User: Which surface of the type II secretion system F family protein from Clostridium tertium does this 71-residue minibinder cover?

Target sequence: MKKIKLIFNKSDFNSLSLLSGNMAMLHKEGISLLIMMDLLTELPLRKTYKESIRNIKNFIAEGKSLNDSFNEFNDLYPEFFVGMVSMGEKSTMIKLAFSNLQLKMF

Starting binder sequence: DEARERTRRLFRELLEQLERVIEVLRDRGDASPEEIREALIRIIREFARRHPDNPNIQAFVEFLFYLLLDD

Predicted complex (target, then binder):
Amino acid sequence: MKKIKLIFNKSDFNSLSLLSGNMAMLHKEGISLLIMMDLLTELPLRKTYKESIRNIKNFIAEGKSLNDSFNEFNDLYPEFFVGMVSMGEKSTMIKLAFSNLQLKMF
Amino acid sequence: DEARERTRRLFRELLEQLERVIEVLRDRGDASPEEIREALIRIIREFARRHPDNPNIQAFVEFLFYLLLDD
Repeated sequence: MKKIKLIFNKSDFNSLSLLSGNMAMLHKEGISLLIMMDLLTELPLRKTYKESIRNIKNFIAEGKSLNDSFNEFNDLYPEFFVGMVSMGEKSTMIKLAFSNLQLKMF
Repeated sequence: DEARERTRRLFRELLEQLERVIEVLRDRGDASPEEIREALIRIIREFARRHPDNPNIQAFVEFLFYLLLDD
């Protein structure tokens, strides 16, 4: 069950970028985790990523940790993504790595 | 496990280094966006070279390049 996807295409990276950037922004604004999951499904994600977010919301609502919930979809979420989300350091590390606010100005 | 935690610490350290470099170059005021990007690419490449057998680090590096070089 611990199959790791070693190669991610641009569509995967686009979905991961949208998720990380929006999670960082919503976290900074103090949005609750369950509301955050609902809002993330509104993003233009690949179908598989969107479906996984719906399932992750349900796991969290059942009391599963964020780490374990994302790890149910480890073919979609590589370890660097799960690690950043699990550590809860979303304001600095996720903002720098995923949202890239400085690079968007250029 | 312990290998995962070590890898997560390496991710944190790289991101903190990148953030410091961005701050230094912005504070100088004369670094172009391309000079900043090139400095970040050099740091990321060196990081990847130091961990060639870690597929999680290699995936992270590819994602960072995607963010920096999209287009």

Expert: A mostly helical one. The binder's first helix lies along target N67, E79, F80, G83 and M93, its third covers F80 and the stretch from K10 to S17, and its second reaches the terminal F106. Every structure and outcome here is a prediction from a modeled interface, with nothing measured. Substitutions are always in the binder, and each candidate is built on and compared with the incumbent, the best design so far.

User: The first candidate is F63W+Y66L. What do those residues touch?

Expert: Binder F63 nestles among target F13, L16, S17, F80 and F98, while Y66 lies against K10, F13 and N14. The candidate comes out behind in the prediction, with no reliable docking arrangement. Tryptophan may crowd its site, or leucine may cover too little, but the pairing hides which.

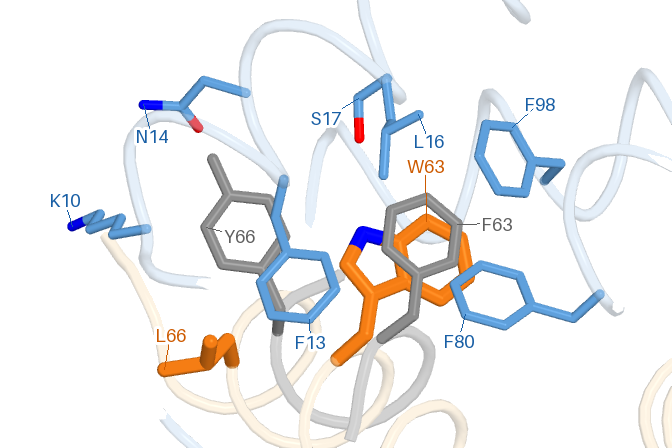
F63W+Y66L near target F13, S17 and F80, with old side chains gray, new ones orange and target residues blue, as in every close-up. Each close-up shows one of several predicted models, with close polar atoms joined by dashes; the discussion ignores those that don't recur across predictions.

User: What about Y66F+D71Q?

Expert: Y66 has those same neighbors, and binder D71 has no lasting partner. This pair is computed to be favorable and becomes the incumbent. F66 keeps target K10, F13 and N14, Q71 stays free, and binder P55 loses target L6. The hydroxyl seems dispensable, though the contacts don't explain the gain.

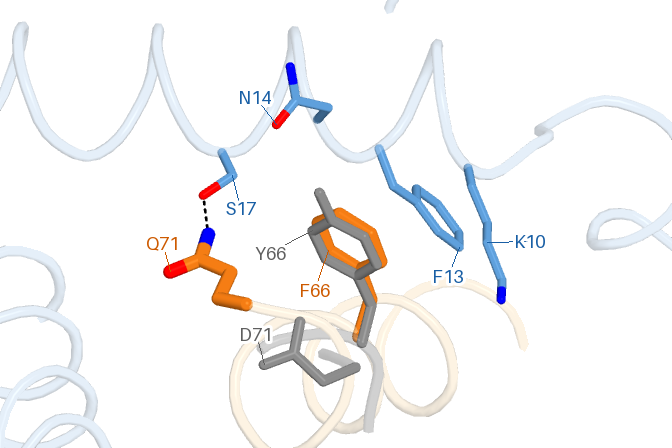
Y66F+D71Q, with target K10, F13, N14 and S17.

User: How does R37K+F60Q fare?

Expert: Binder R37 makes no consistent contact, whereas F60 rests against target F80. The candidate comes out far behind in the prediction, and its placement is uncertain. Trading a hydrophobic ring for a polar amide is the likelier cause, although R37K could contribute.

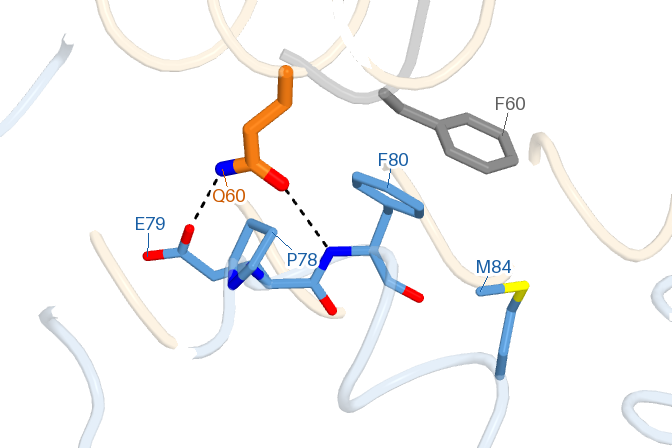
F60Q, with target E79, F80 and M84.

User: And P55K+A59R?

Expert: Binder P55 is now clear of the target, and A59 touches target F80. The prediction is about level, so the incumbent stays. K55 finds no partner, but R59 hydrogen-bonds to the backbone of target L6 and reaches F8, P78 and F80. Burying part of a charged side chain may offset those additions.

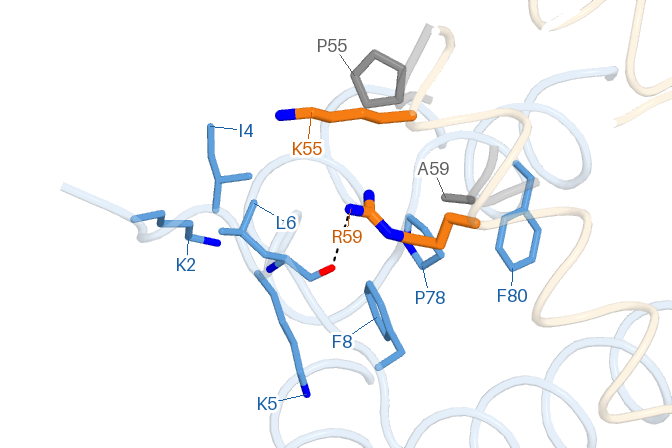
P55K+A59R, with target L6, F8, P78 and F80.

User: What happens with R12K+F60Y?

Expert: In the incumbent, R12 leans on target M87 and F60 on target F80. These substitutions are computed to be unfavorable. Y60 still meets F80, but K12 lets go of M87. Either that loss or a hydroxyl in nonpolar surroundings could be responsible.

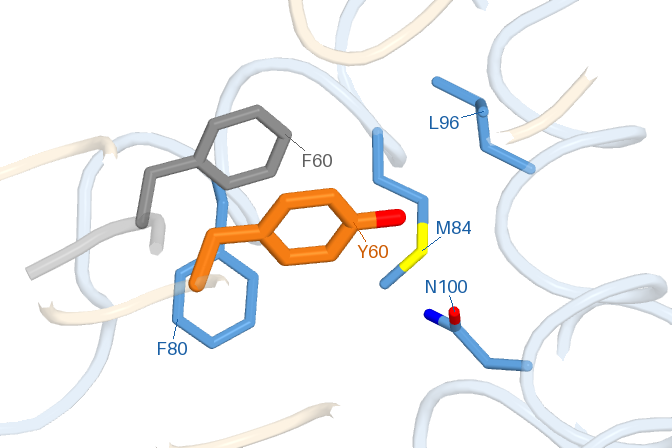
F60Y, with target F80, M84, L96 and N100.

User: Next is R8N+F60R. What does binder R8 do?

Expert: It forms a salt bridge with target E79, hydrogen-bonds to N67 and lies over G83, while F60 adjoins target F80. Replacing both is computed to be strongly unfavorable, and no dependable complex emerges. Asparagine lacks arginine's reach and charge, and R60 would put a charge beside a hydrophobic ring, so both are suspect.

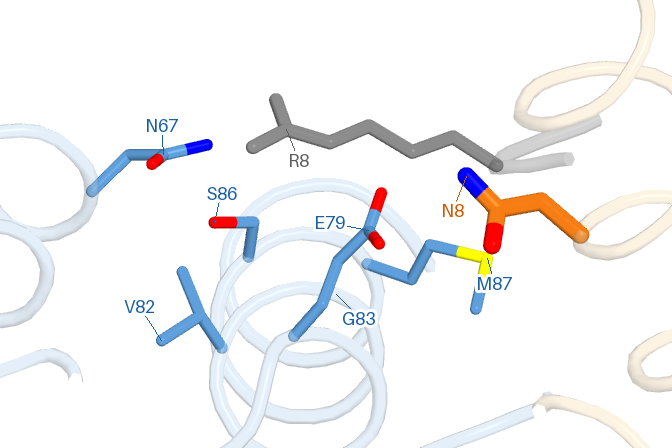
R8N, with target N67, E79 and G83.

User: What does R4Y+R8H do?

Expert: Binder R4 rests against target E79, alongside R8 with its links to E79, N67 and G83. This candidate comes out behind in the prediction. Y4 stays against E79, and H8 hydrogen-bonds to the G83 backbone and touches M87. Binder N56 gains a hydrogen bond to E79, while binder F11 loses touch with that glutamate. The new bonds probably cannot replace R8's salt bridge and link to N67.

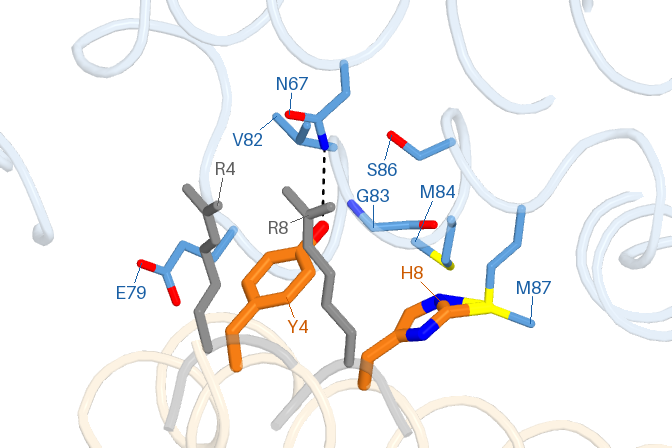
R4Y+R8H, with target N67, E79, G83 and M87.

User: Where does R12L+P33R land?

Expert: Binder R12 contacts target M87, and P33 has no stable partner at this stage. The pair comes out ahead in the prediction and is carried forward. L12 touches target M84 and M87, while R33 hydrogen-bonds to the M105 backbone and lies against F106. The binder also shifts, bringing its F11 to target M84, E19 to F98 and I22 to Q102. Leucine plausibly suits the methionines and arginine the exposed chain end, but the credit cannot be divided.

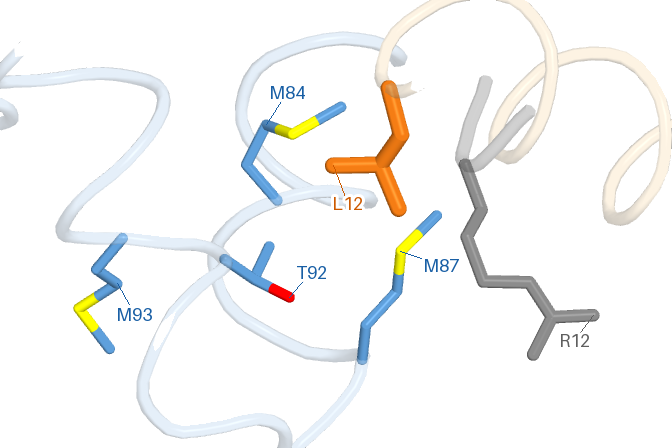
R12L, with target M84, M87 and M93.

User: What about F11Y alone?

Expert: Binder F11 sits against target E79, F80 and M84. The substitution is computed to be strongly favorable, giving a new incumbent. Y11 keeps its ring against E79 and F80 and adds a hydrogen bond to E79, and binder A59 settles against F80. The M84 contact goes, binder R4 loosens from E79, and binder R26 and R37 release target F106. Since the only added group is a hydroxyl, its bond to the glutamate is the likeliest explanation.

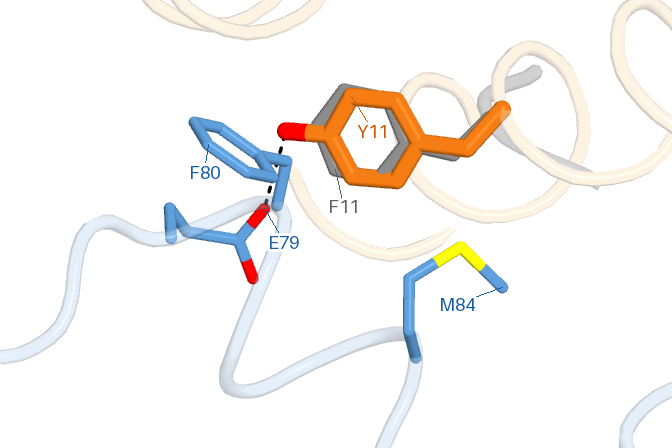
F11Y, with target E79, F80 and M84.

User: How about L12A+F63W?

Expert: Binder L12 now touches target M87, and F63 fits among target F13, L16, S17 and F80. The result is computed to be unfavorable. A12 still reaches M87, but W63 gives up L16 and S17, meeting F13, F80 and M84. The larger ring probably cannot seat itself as phenylalanine does, though alanine's smaller surface may cost something too.

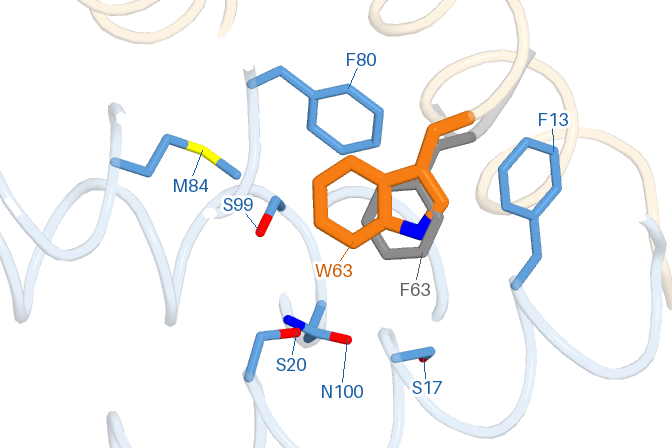
F63W, with target F13, S17, F80 and M84.

User: And I22L+L67I?

Expert: Binder I22 rests on target K104, and L67 only grazes target S17 and Q102. The candidate comes out neither ahead nor behind in the prediction, and is not kept. L22 just brushes target N100, and I67 brushes S17. These marginal positions seem indifferent to side-chain branching.

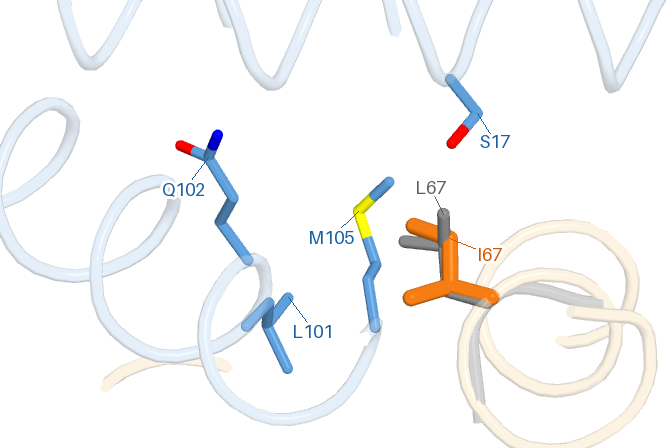
L67I, with target S17, Q102 and M105.

User: What of L68K+D70E?

Expert: Binder L68 skims target M105, and D70 forms a salt bridge with target K10. This one comes out behind in the prediction. E70 keeps the bridge, and K68 makes faint contact with target L103 and F106. Lysine may suit those nonpolar neighbors poorly, but such small contact changes offer no clear explanation.

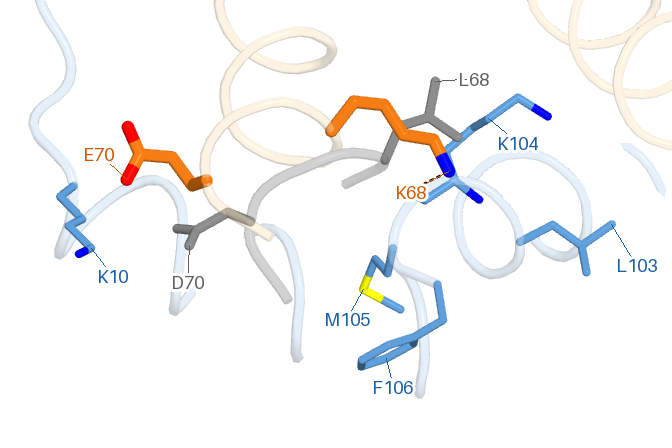
L68K+D70E, with target K10, L103, M105 and F106.

User: How does F63W+F66L do on this incumbent?

Expert: Binder F63 meets target F13, L16, S17 and F80, and F66 spans K10, F13 and N14. The combination is computed to be strongly unfavorable. W63 touches target F8, F13 and F80, L66 retains only F13, and binder E62 loses F13. The drop exceeds that of L12A+F63W, suggesting that removing the ring at 66 adds its own cost.

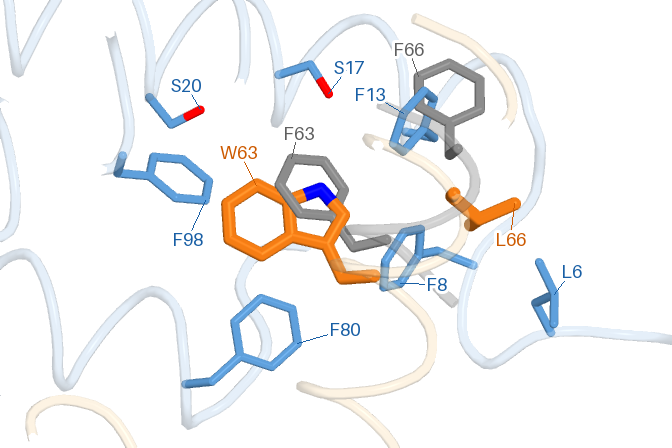
F63W+F66L, with target F8, F13, S17 and F80.

User: What about R8Q by itself?

Expert: Binder R8 still ties target E79 to N67 and covers G83. With glutamine there, the design comes out far behind in the prediction. Q8 hydrogen-bonds to E79 and touches G83 and M87, but the salt bridge and the N67 bond are gone. As a lone substitution, it is the clearest sign that this site needs arginine's charge and reach.

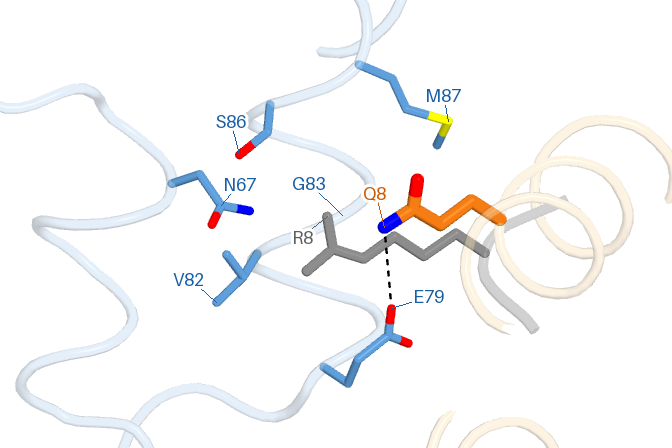
R8Q, with target N67, E79, G83 and M87.

User: Where does I36L+F66N fall?

Expert: Binder I36 touches target F106, and F66 covers target K10, F13 and N14. The prediction puts this candidate behind. L36 loses its hold and N66 keeps only F13, although binder Y11 picks up target M84. Like leucine, asparagine seems too small to stand in for the ring, but the lost F106 contact may matter as well.

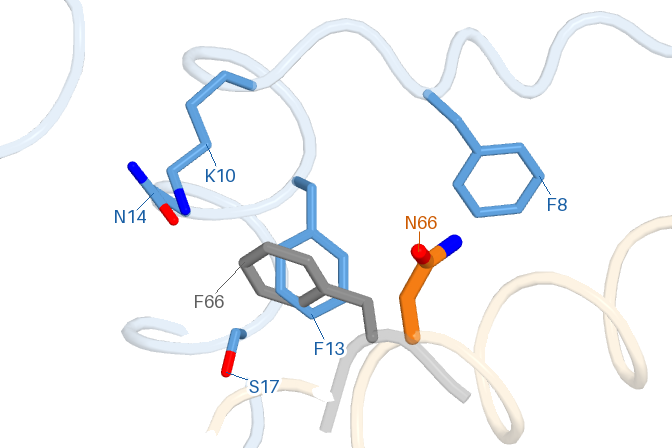
F66N, with target K10, F13 and N14.

User: And R4F+Y11L?

Expert: Binder R4 is at the fringe of target N67 and E79, while Y11 bonds to E79 and lies against F80. The pair is computed to be highly unfavorable, leaving the binding geometry unresolved. Leucine offers neither ring nor hydroxyl, which makes Y11L the stronger suspect, though R4F is not cleared.

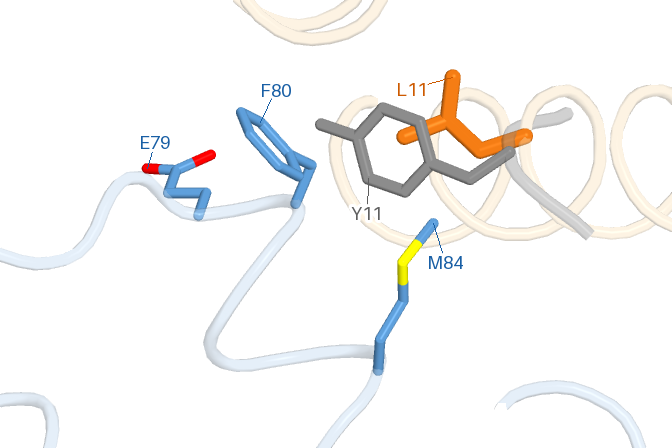
Y11L, with target E79, F80 and M84.

User: What does L12F do?

Expert: Binder L12 sits against target M87. The substitution is computed to be roughly neutral, so leucine stays. F12 spreads across target M84, M87 and M93. This methionine patch apparently has room for a larger hydrophobic group without rewarding it.

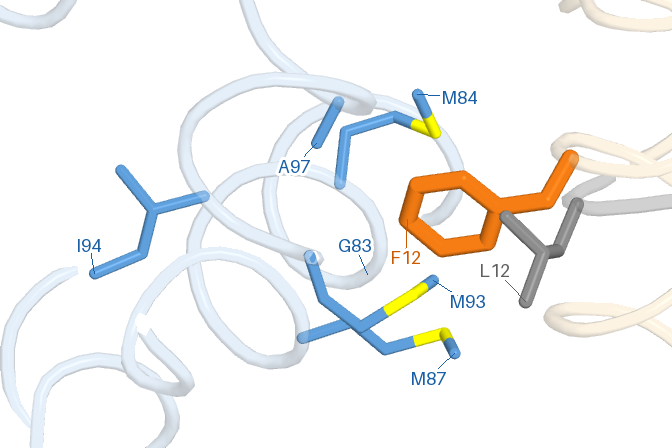
L12F, with target M84, M87 and M93.

User: How does A59G+F60I turn out?

Expert: Binder A59 and F60 both press against target F80. The candidate comes out far behind in the prediction, without a trustworthy bound position. Glycine removes a methyl group and tends to weaken helices, while isoleucine lacks a flat ring, so either could undermine the fit around F80.

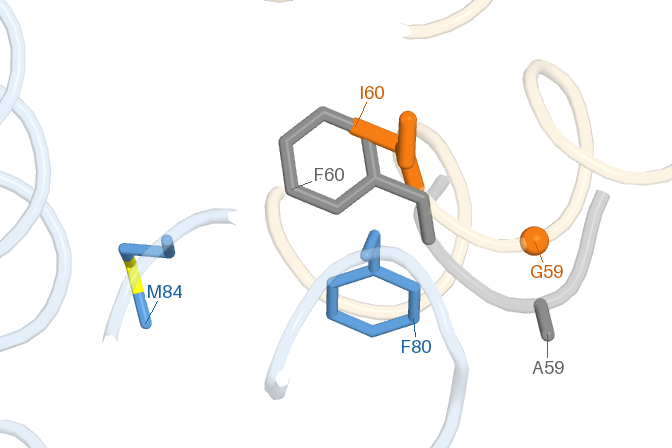
A59G+F60I, with target F80 and M84.

User: What about E16L+R33K?

Expert: Binder E16 touches target M93, and R33 lies against target F106, hydrogen-bonding to the backbone there and at M105. The prediction is essentially unchanged, and the incumbent stands. L16 has no regular partner, and K33 keeps only the F106 backbone bond. The M93 contact and the extra bond therefore look dispensable.

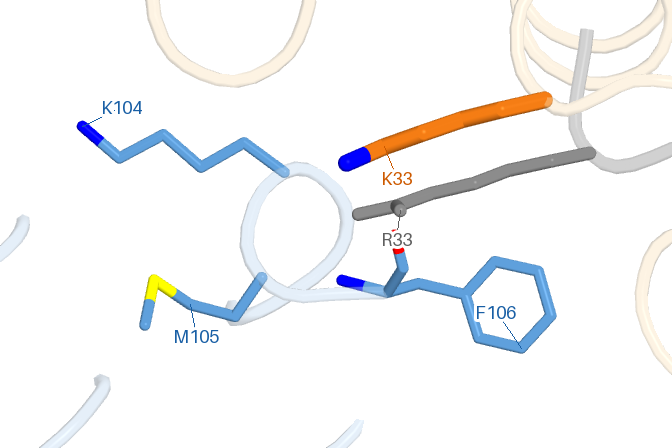
R33K, with target K104, M105 and F106.

User: Which design is best overall, and what does this target want?

Expert: The best carries F11Y+R12L+P33R+Y66F+D71Q. It comes out far ahead of the start in the prediction, with a confidently modeled interface.

Final binder sequence: DEARERTRRLYLELLEQLERVIEVLRDRGDASREEIREALIRIIREFARRHPDNPNIQAFVEFLFFLLLDQ

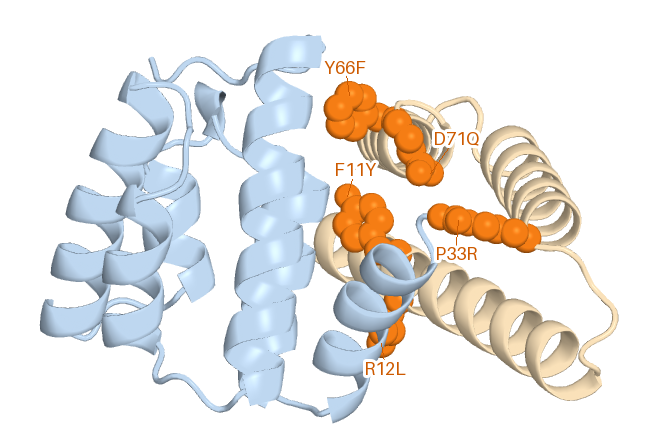
The final complex, with the target pale blue, the binder pale orange and side chains that differ from the start as orange spheres.

The predictions favor two polar anchors at target E79: binder R8, which supplies a salt bridge and also reaches N67, and Y11, which adds a hydrogen bond while its ring meets F80. Single substitutions support both. They also favor phenylalanine at binder 60 against target F80, at 63 among F13, L16, S17 and F80, and at 66 across K10, F13 and N14, though that evidence comes from paired substitutions.

The edges look more permissive. Binder 12 takes leucine or phenylalanine beside target M87, 33 takes arginine or lysine at the target's chain end, and an acid at 70 pairs with target K10. The predictions argue against neutral residues at binder 8, losing the tyrosine at 11, replacing F60, tryptophan at 63 and small nonaromatic side chains at 66. Extra contacts alone are not enough: this target appears to want a matched charge and hydroxyl at E79, beside closely fitting rings around F13 and F80.